# Swapping side chains on a nanobody against a NIPSNAP protein

The target is a NIPSNAP family containing protein from Actinomycetes.

Target sequence: MLYEVREYMVIPGRLSTVIELFNEVTLGLFAKHEMDLVHIGRTWIGQESLNELVYTMRFNDLAEMESKWTAFLQDPEWIAAITAKEADGPLYQSIRRRLLDPGPFDVKAG

Starting nanobody, numbered sequentially along the chain: QVQLVESGGGLVRPGGSLRLSCAASGSLSSLAFVGWYRQAPGKQRELVARITSGGETYYADSVKGRFTISRDNAKNAVYLQMNSLKPEDTAVYYCNARGYSGDGGGYWGQGTQVTVSS

All structures and binding effects here come from computation, not from experiment.

## 1. G102D+G105T

Problem: In the binder's CDR3, Gly102 grazes the target's Ile95, and Gly105 brushes the target from Tyr92 to Ile95. What does G102D+G105T do?

Solution: The variant ranks level with the start, which remains the current lead. Thr105 rests on target Ser94 and Asp102 only skims target Arg6, apparently adding little.

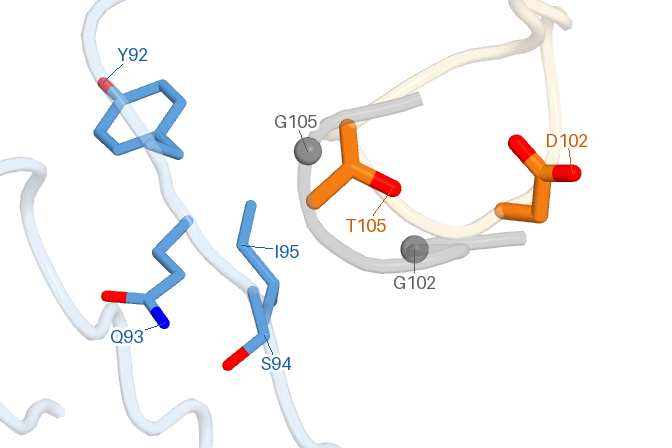
G102D+G105T near target Tyr92 to Ile95, with old side chains gray, new ones orange and target residues blue. In every panel, a dashed line is a polar contact in that particular model; only those that persist from model to model count as bonds in the text.

## 2. D103P+G106Y

Problem: Neither Asp103 nor Gly106 in CDR3 holds a steady target contact. How does D103P+G106Y fare?

Solution: It is predicted to improve binding greatly and becomes the current lead. Tyr106 lies against target Tyr92 and Ile95 and hydrogen-bonds to the Tyr92 backbone, while Pro103 grazes target Arg97. Binder Arg98 loses its salt bridge to target Glu86. The ring plausibly fills an empty surface, though the swaps are not separated.

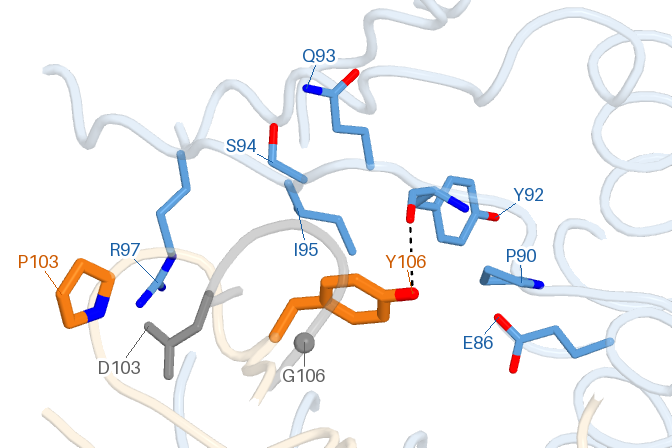
D103P+G106Y beside target Tyr92, Ile95 and Arg97.

## 3. F33M+Y106W

Problem: Phe33 in CDR1 leans on target Trp78 and Ile82, and binder Tyr106 on target Tyr92 and Ile95. What follows from F33M+Y106W?

Solution: The variant is far less likely to bind, by the model, which cannot place it reliably. Tryptophan is bulkier and lacks tyrosine's hydroxyl, but either swap could be responsible.

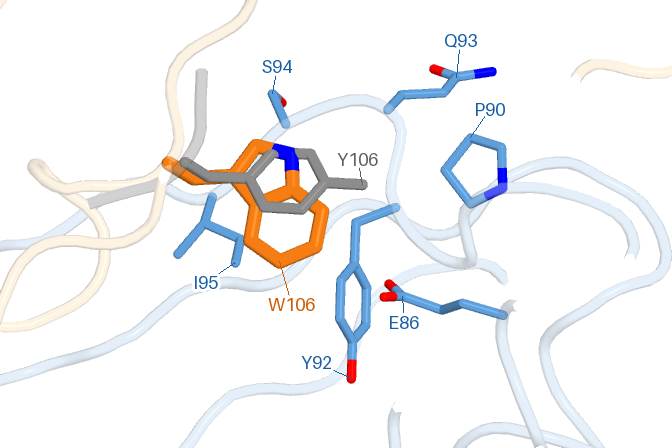
Y106W near target Tyr92, Ser94 and Ile95.

## 4. R50K+Y100N

Problem: Arg50 in CDR2 hydrogen-bonds to target Thr83 and forms a salt bridge with Glu86. Tyr100 in CDR3 covers target Thr70, Leu73 and Gln74. How does R50K+Y100N compare?

Solution: It ranks much worse. Lys50 keeps the hydrogen bond without the salt bridge, and the smaller Asn100 hardly reaches Thr70 and Leu73. Both losses may contribute.

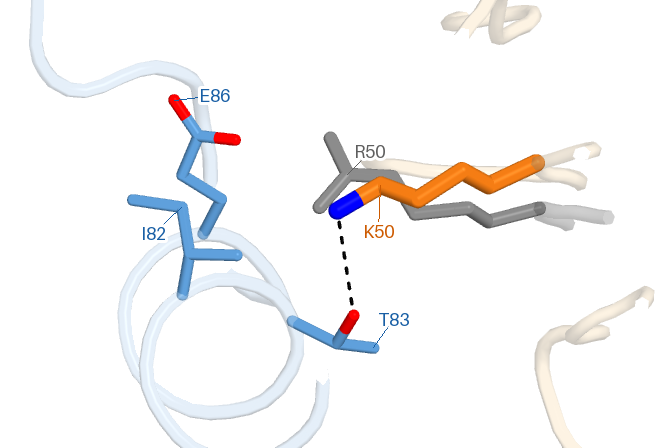
R50K beside target Ile82, Thr83 and Glu86.

## 5. F33L

Problem: Binder Phe33 sits on Trp78 and Ile82 in a target helix. What is the effect of F33L?

Solution: The swap is predicted to boost binding, giving a new current lead. Leu33 contacts Trp78 and Ile79, and binder Ser53 gains a hydrogen bond to target Gln74. A smaller hydrophobic side chain may let the neighboring loops settle better.

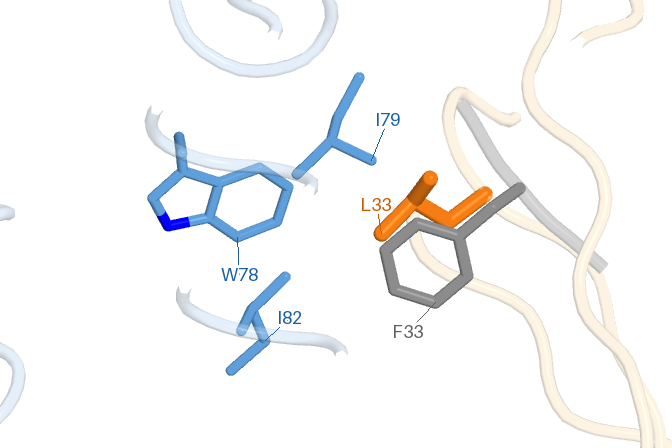
F33L against target Trp78, Ile79 and Ile82.

## 6. R50K+S53L

Problem: In CDR2, Arg50 bonds to target Thr83 and Glu86, and Ser53 to target Gln74. Where does R50K+S53L rank?

Solution: It is inferior by the score. Lys50 retains only the Glu86 salt bridge, and Leu53 merely brushes Gln74. The missing hydrogen bonds are a likely cost.

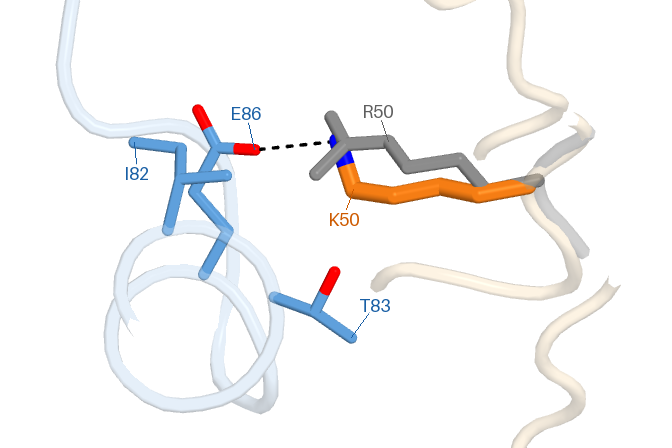
R50K near target Thr83 and Glu86.

## 7. Y58N+Y106F

Problem: Tyr58 in CDR2 rests on target Thr83. Binder Tyr106 spans target Tyr92, Ser94 and Ile95, bonding to the Tyr92 backbone. What does Y58N+Y106F bring?

Solution: The pair is predicted to impair binding severely. Both new residues keep the packing partners, but Phe106 has no hydroxyl for the hydrogen bond. Binder Tyr37 also loses target Gly89, and binder Leu47 loses Glu86 and Ala87. The blame cannot be divided between the swaps.

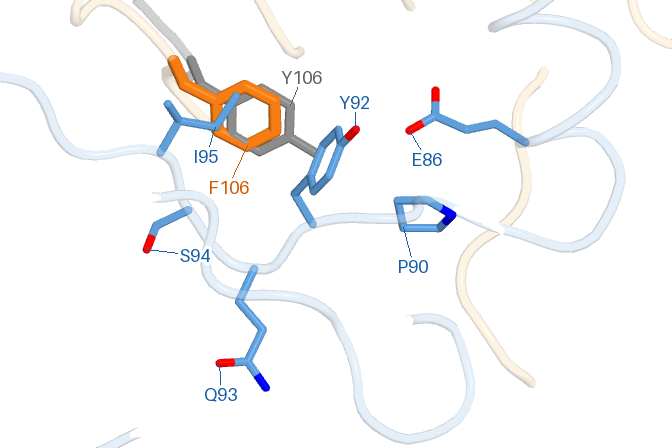
Y106F over target Tyr92, Ser94 and Ile95.

## 8. A32F

Problem: Ala32 in CDR1 touches target Leu73. How does A32F perform?

Solution: The score is essentially unchanged, so the current lead stays. Phe32 reaches target Thr70, Leu73 and Gln74, but binder Tyr100 gives up Thr70. The ring may be trading contacts with its neighbor.

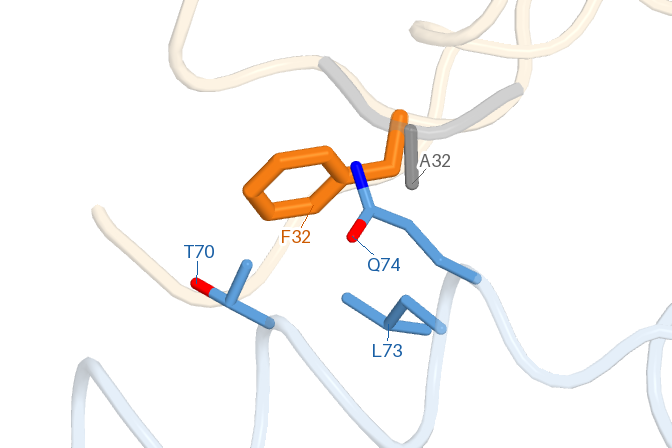
A32F beside target Thr70, Leu73 and Gln74.

## 9. Y58R

Problem: Binder Tyr58 lies against target Thr83. What happens with Y58R?

Solution: Predicted binding is sharply diminished. Arg58 finds no lasting partner, and framework residues Tyr37 and Leu47 lose the same contacts as in the variant carrying Y58N. The aromatic ring probably helps seat this edge of the binder.

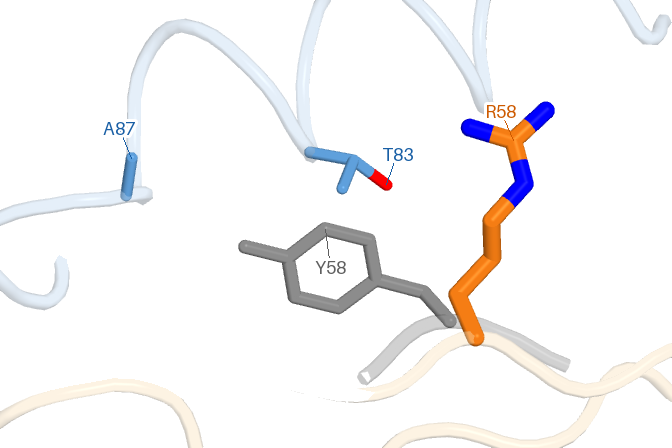
Y58R near target Thr83 and Ala87.

## 10. L33P+R98Q

Problem: Binder Leu33 and Arg98 both touch target Trp78, and Leu33 also meets Ile79. How does L33P+R98Q turn out?

Solution: It is far inferior by the score, with no dependable bound arrangement. Proline may distort the CDR1 backbone, or glutamine may cover Trp78 poorly.

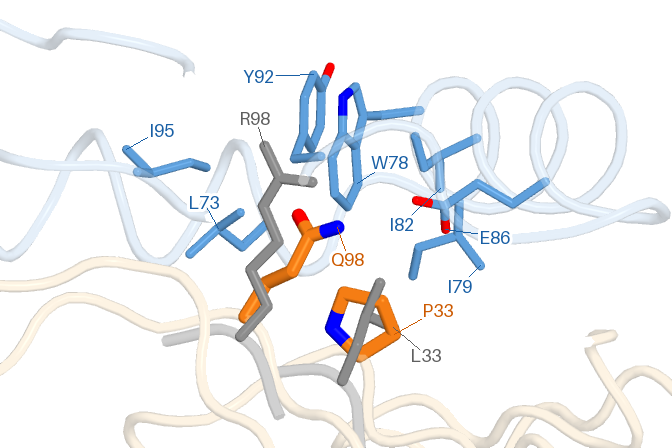
L33P+R98Q around target Trp78, Ile79 and Ile82.

## 11. R98K+Y106P

Problem: Binder Arg98 contacts target Trp78, while binder Tyr106 holds target Tyr92, Ser94 and Ile95. What comes of R98K+Y106P?

Solution: The variant ranks far worse. Lys98 exchanges Trp78 for a salt bridge to target Glu86, and Pro106 loses both Ile95 and the hydrogen bond to Tyr92. The new charge pair seemingly cannot repay these losses.

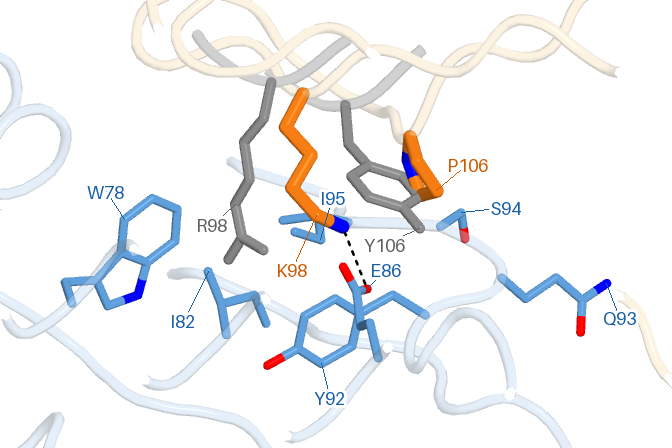
R98K+Y106P near target Trp78, Glu86, Tyr92 and Ile95.

## 12. R50K

Problem: Binder Arg50 links target Thr83 and Glu86. What does R50K do alone?

Solution: It makes the design less likely to bind, by the model. Lys50 keeps the salt bridge but drops the Thr83 hydrogen bond, and framework contacts with target Gly89 and Ala87 disappear. Arginine's broad guanidinium group seems able to serve both partners, whereas lysine manages one at a time.

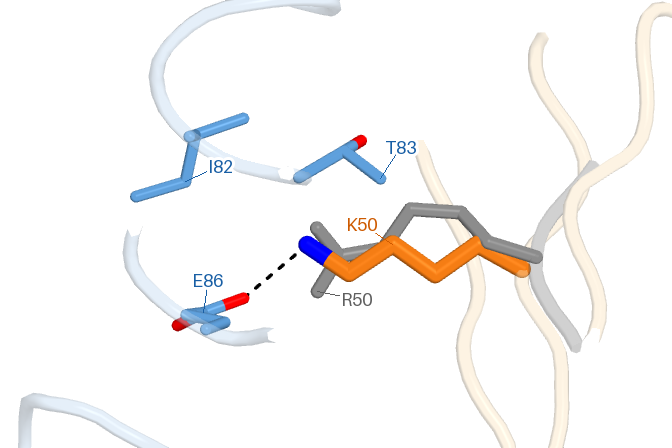
R50K facing target Thr83 and Glu86.

## 13. G102A+Y106P

Problem: The backbone of binder Gly102 hydrogen-bonds to target Arg97, and binder Tyr106 bonds to the backbone of target Tyr92. How does G102A+Y106P rank?

Solution: Much worse than the current lead. Ala102 rests against Arg97 and Pro106 against Tyr92 and Ile95, but both hydrogen bonds are gone. A new backbone bond from binder Gly105 to target Ile95 appears insufficient to compensate.

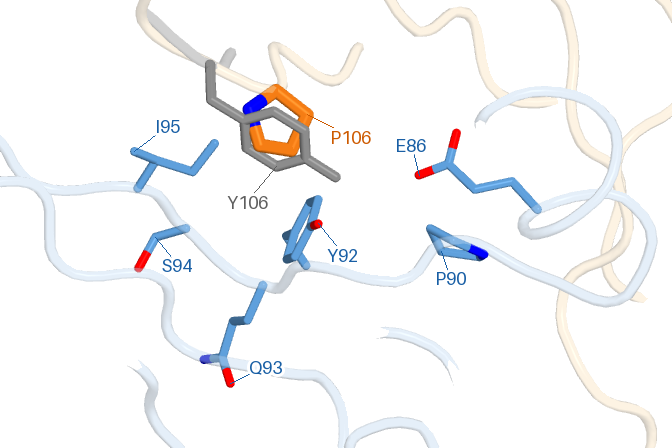
Y106P beside target Tyr92 and Ile95.

## 14. P103Q

Problem: Binder Pro103 makes only glancing contact with target Arg97. What is the result of P103Q?

Solution: Predicted binding holds steady, and Pro103 is kept. Gln103 touches Arg97 just as lightly. This tolerance suggests that the gain from D103P+G106Y owes more to the tyrosine than to proline itself.

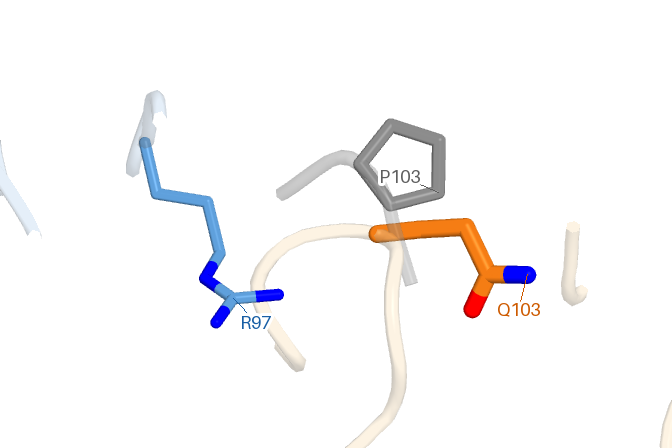
P103Q next to target Arg97.

## 15. T52L

Problem: Thr52 in CDR2 sits against target Ile79. How does T52L fare?

Solution: The swap is predicted to impair binding. Leu52 still meets Ile79, so the contacts leave the drop unexplained.

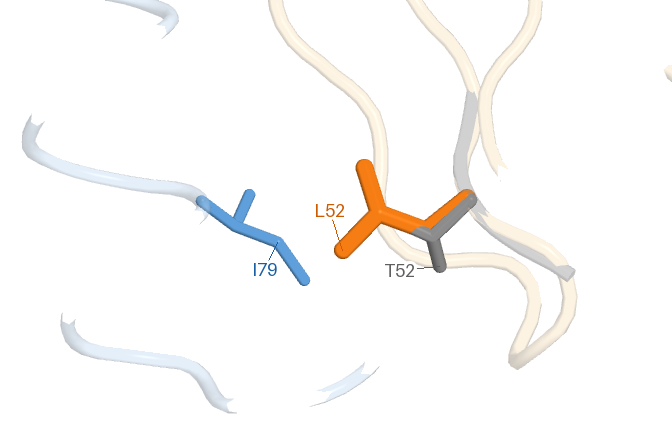
T52L against target Ile79.

## 16. Y106Q

Problem: Binder Tyr106 covers target Tyr92, Ser94 and Ile95 and bonds to the Tyr92 backbone. What does Y106Q do?

Solution: The variant is far inferior by the score. Gln106 only skims target Glu86 and Tyr92, binder Gly102 loses its bond to target Arg97, and binder Arg45 leaves target Pro90. A flexible polar side chain apparently cannot replace the ring that anchors CDR3.

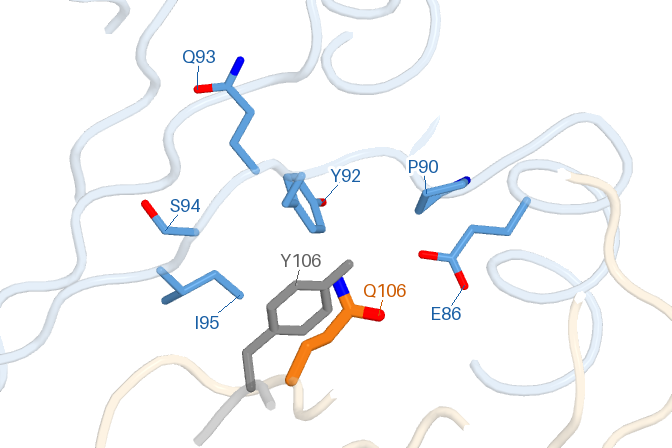
Y106Q near target Glu86, Tyr92 and Ile95.

## 17. R50L+S53Y

Problem: Binder Arg50 makes polar links to target Thr83 and Glu86, as binder Ser53 does to Gln74. Where does R50L+S53Y land?

Solution: It is predicted to diminish binding greatly. Leu50 scarcely reaches Thr83, and Tyr53 leans on Gln74 without a hydrogen bond. Bulk seems a poor substitute for polar pairing here.

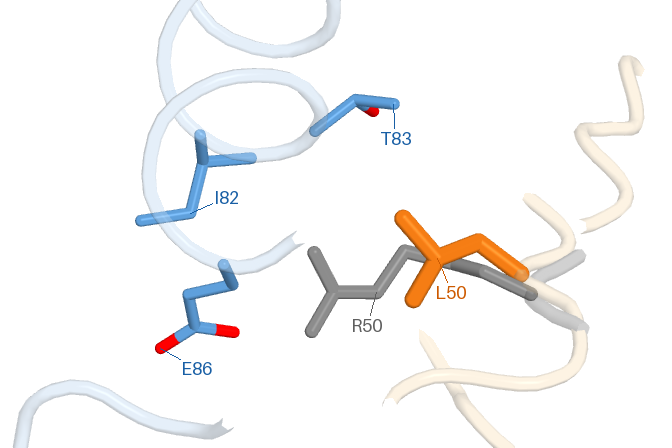
R50L beside target Thr83 and Glu86.

## 18. A32F+R98Y

Problem: Binder Ala32 touches target Leu73, and binder Arg98 touches target Trp78. What is the effect of A32F+R98Y?

Solution: The variant is superior by the score and becomes the current lead. Phe32 covers target Thr70, Leu73 and Gln74. Tyr98 nestles among target Trp78, Ile82, Glu86 and Tyr92, hydrogen-bonding to Glu86. Since A32F alone was neutral, the gain probably comes from Tyr98, whose ring suits the hydrophobic patch while its hydroxyl meets the acid.

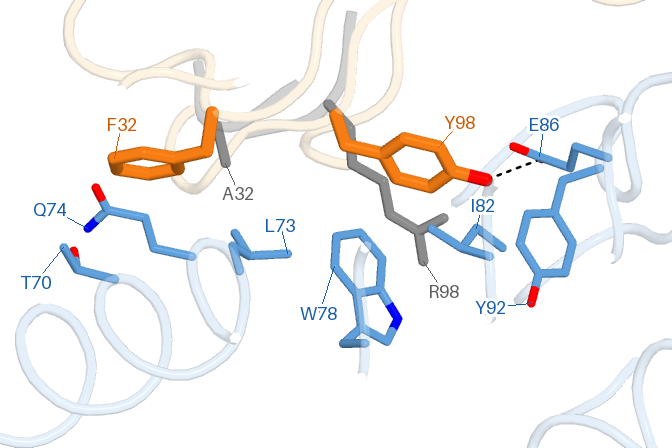
A32F+R98Y among target Thr70, Leu73, Gln74, Trp78, Ile82, Glu86 and Tyr92.

## 19. R50E

Problem: Binder Arg50 rests on target Thr83, hydrogen-bonds to it and pairs with Glu86. What follows from R50E?

Solution: The model finds binding far less likely and settles on no trustworthy complex. Glutamate would put a negative charge beside Glu86, presumably turning attraction into repulsion.

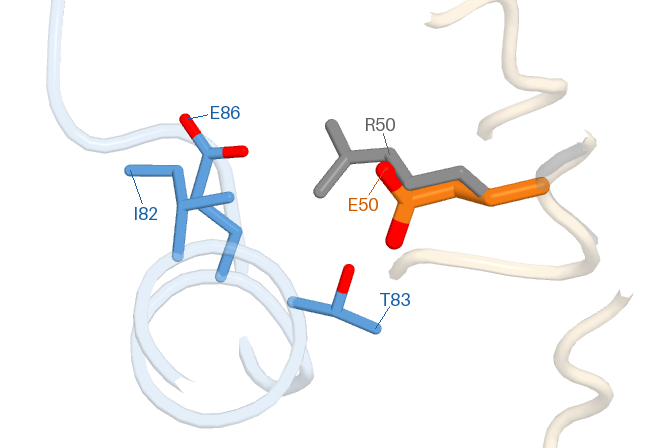
R50E, overlaid on the current lead's pose, near target Thr83 and Glu86.

## What the target wants

The best design is variant 18, carrying A32F+F33L+R98Y+D103P+G106Y. It ranks far better than the start, and its interface is predicted with confidence.

Final sequence: QVQLVESGGGLVRPGGSLRLSCAASGSLSSLFLVGWYRQAPGKQRELVARITSGGETYYADSVKGRFTISRDNAKNAVYLQMNSLKPEDTAVYYCNAYGYSGPGGYYWGQGTQVTVSS

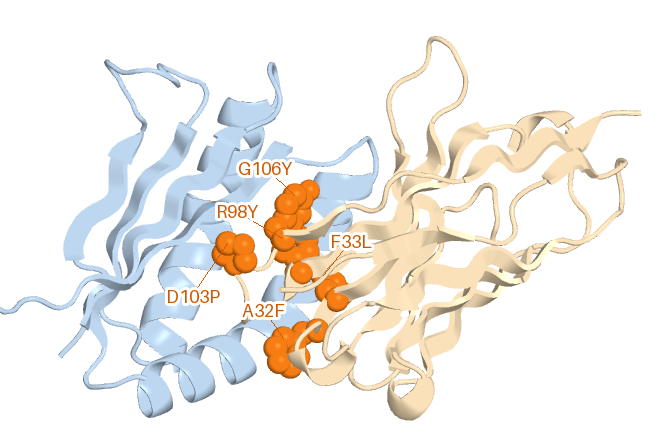
The final complex, with the target pale blue, the binder pale orange and side chains that differ from the start as orange spheres.

The predictions favor tyrosines at binder positions 106 and 98, where each combines packing with a hydrogen bond. Tyr106 covers target Tyr92, Ser94 and Ile95, and Tyr98 spans the patch from Trp78 to Glu86 and Tyr92. They also favor arginine at binder position 50 for target Thr83 and Glu86, leucine over phenylalanine at 33 for Trp78, and tyrosine at 58 for Thr83.

Binder Thr52 is preferred to leucine against target Ile79. Binder Ser53 and Tyr100 look worth keeping, though they were changed only alongside other swaps. Framework residues Tyr37, Arg45, Leu47 and Trp108 complete the interface around target Glu86 to Pro90, while binder positions 32 and 103 appear tolerant.

The model disfavors losing the tyrosine at 106 or 58, or replacing Arg50 with an acid or even lysine. Added bulk at the expense of a hydrogen bond is also best avoided.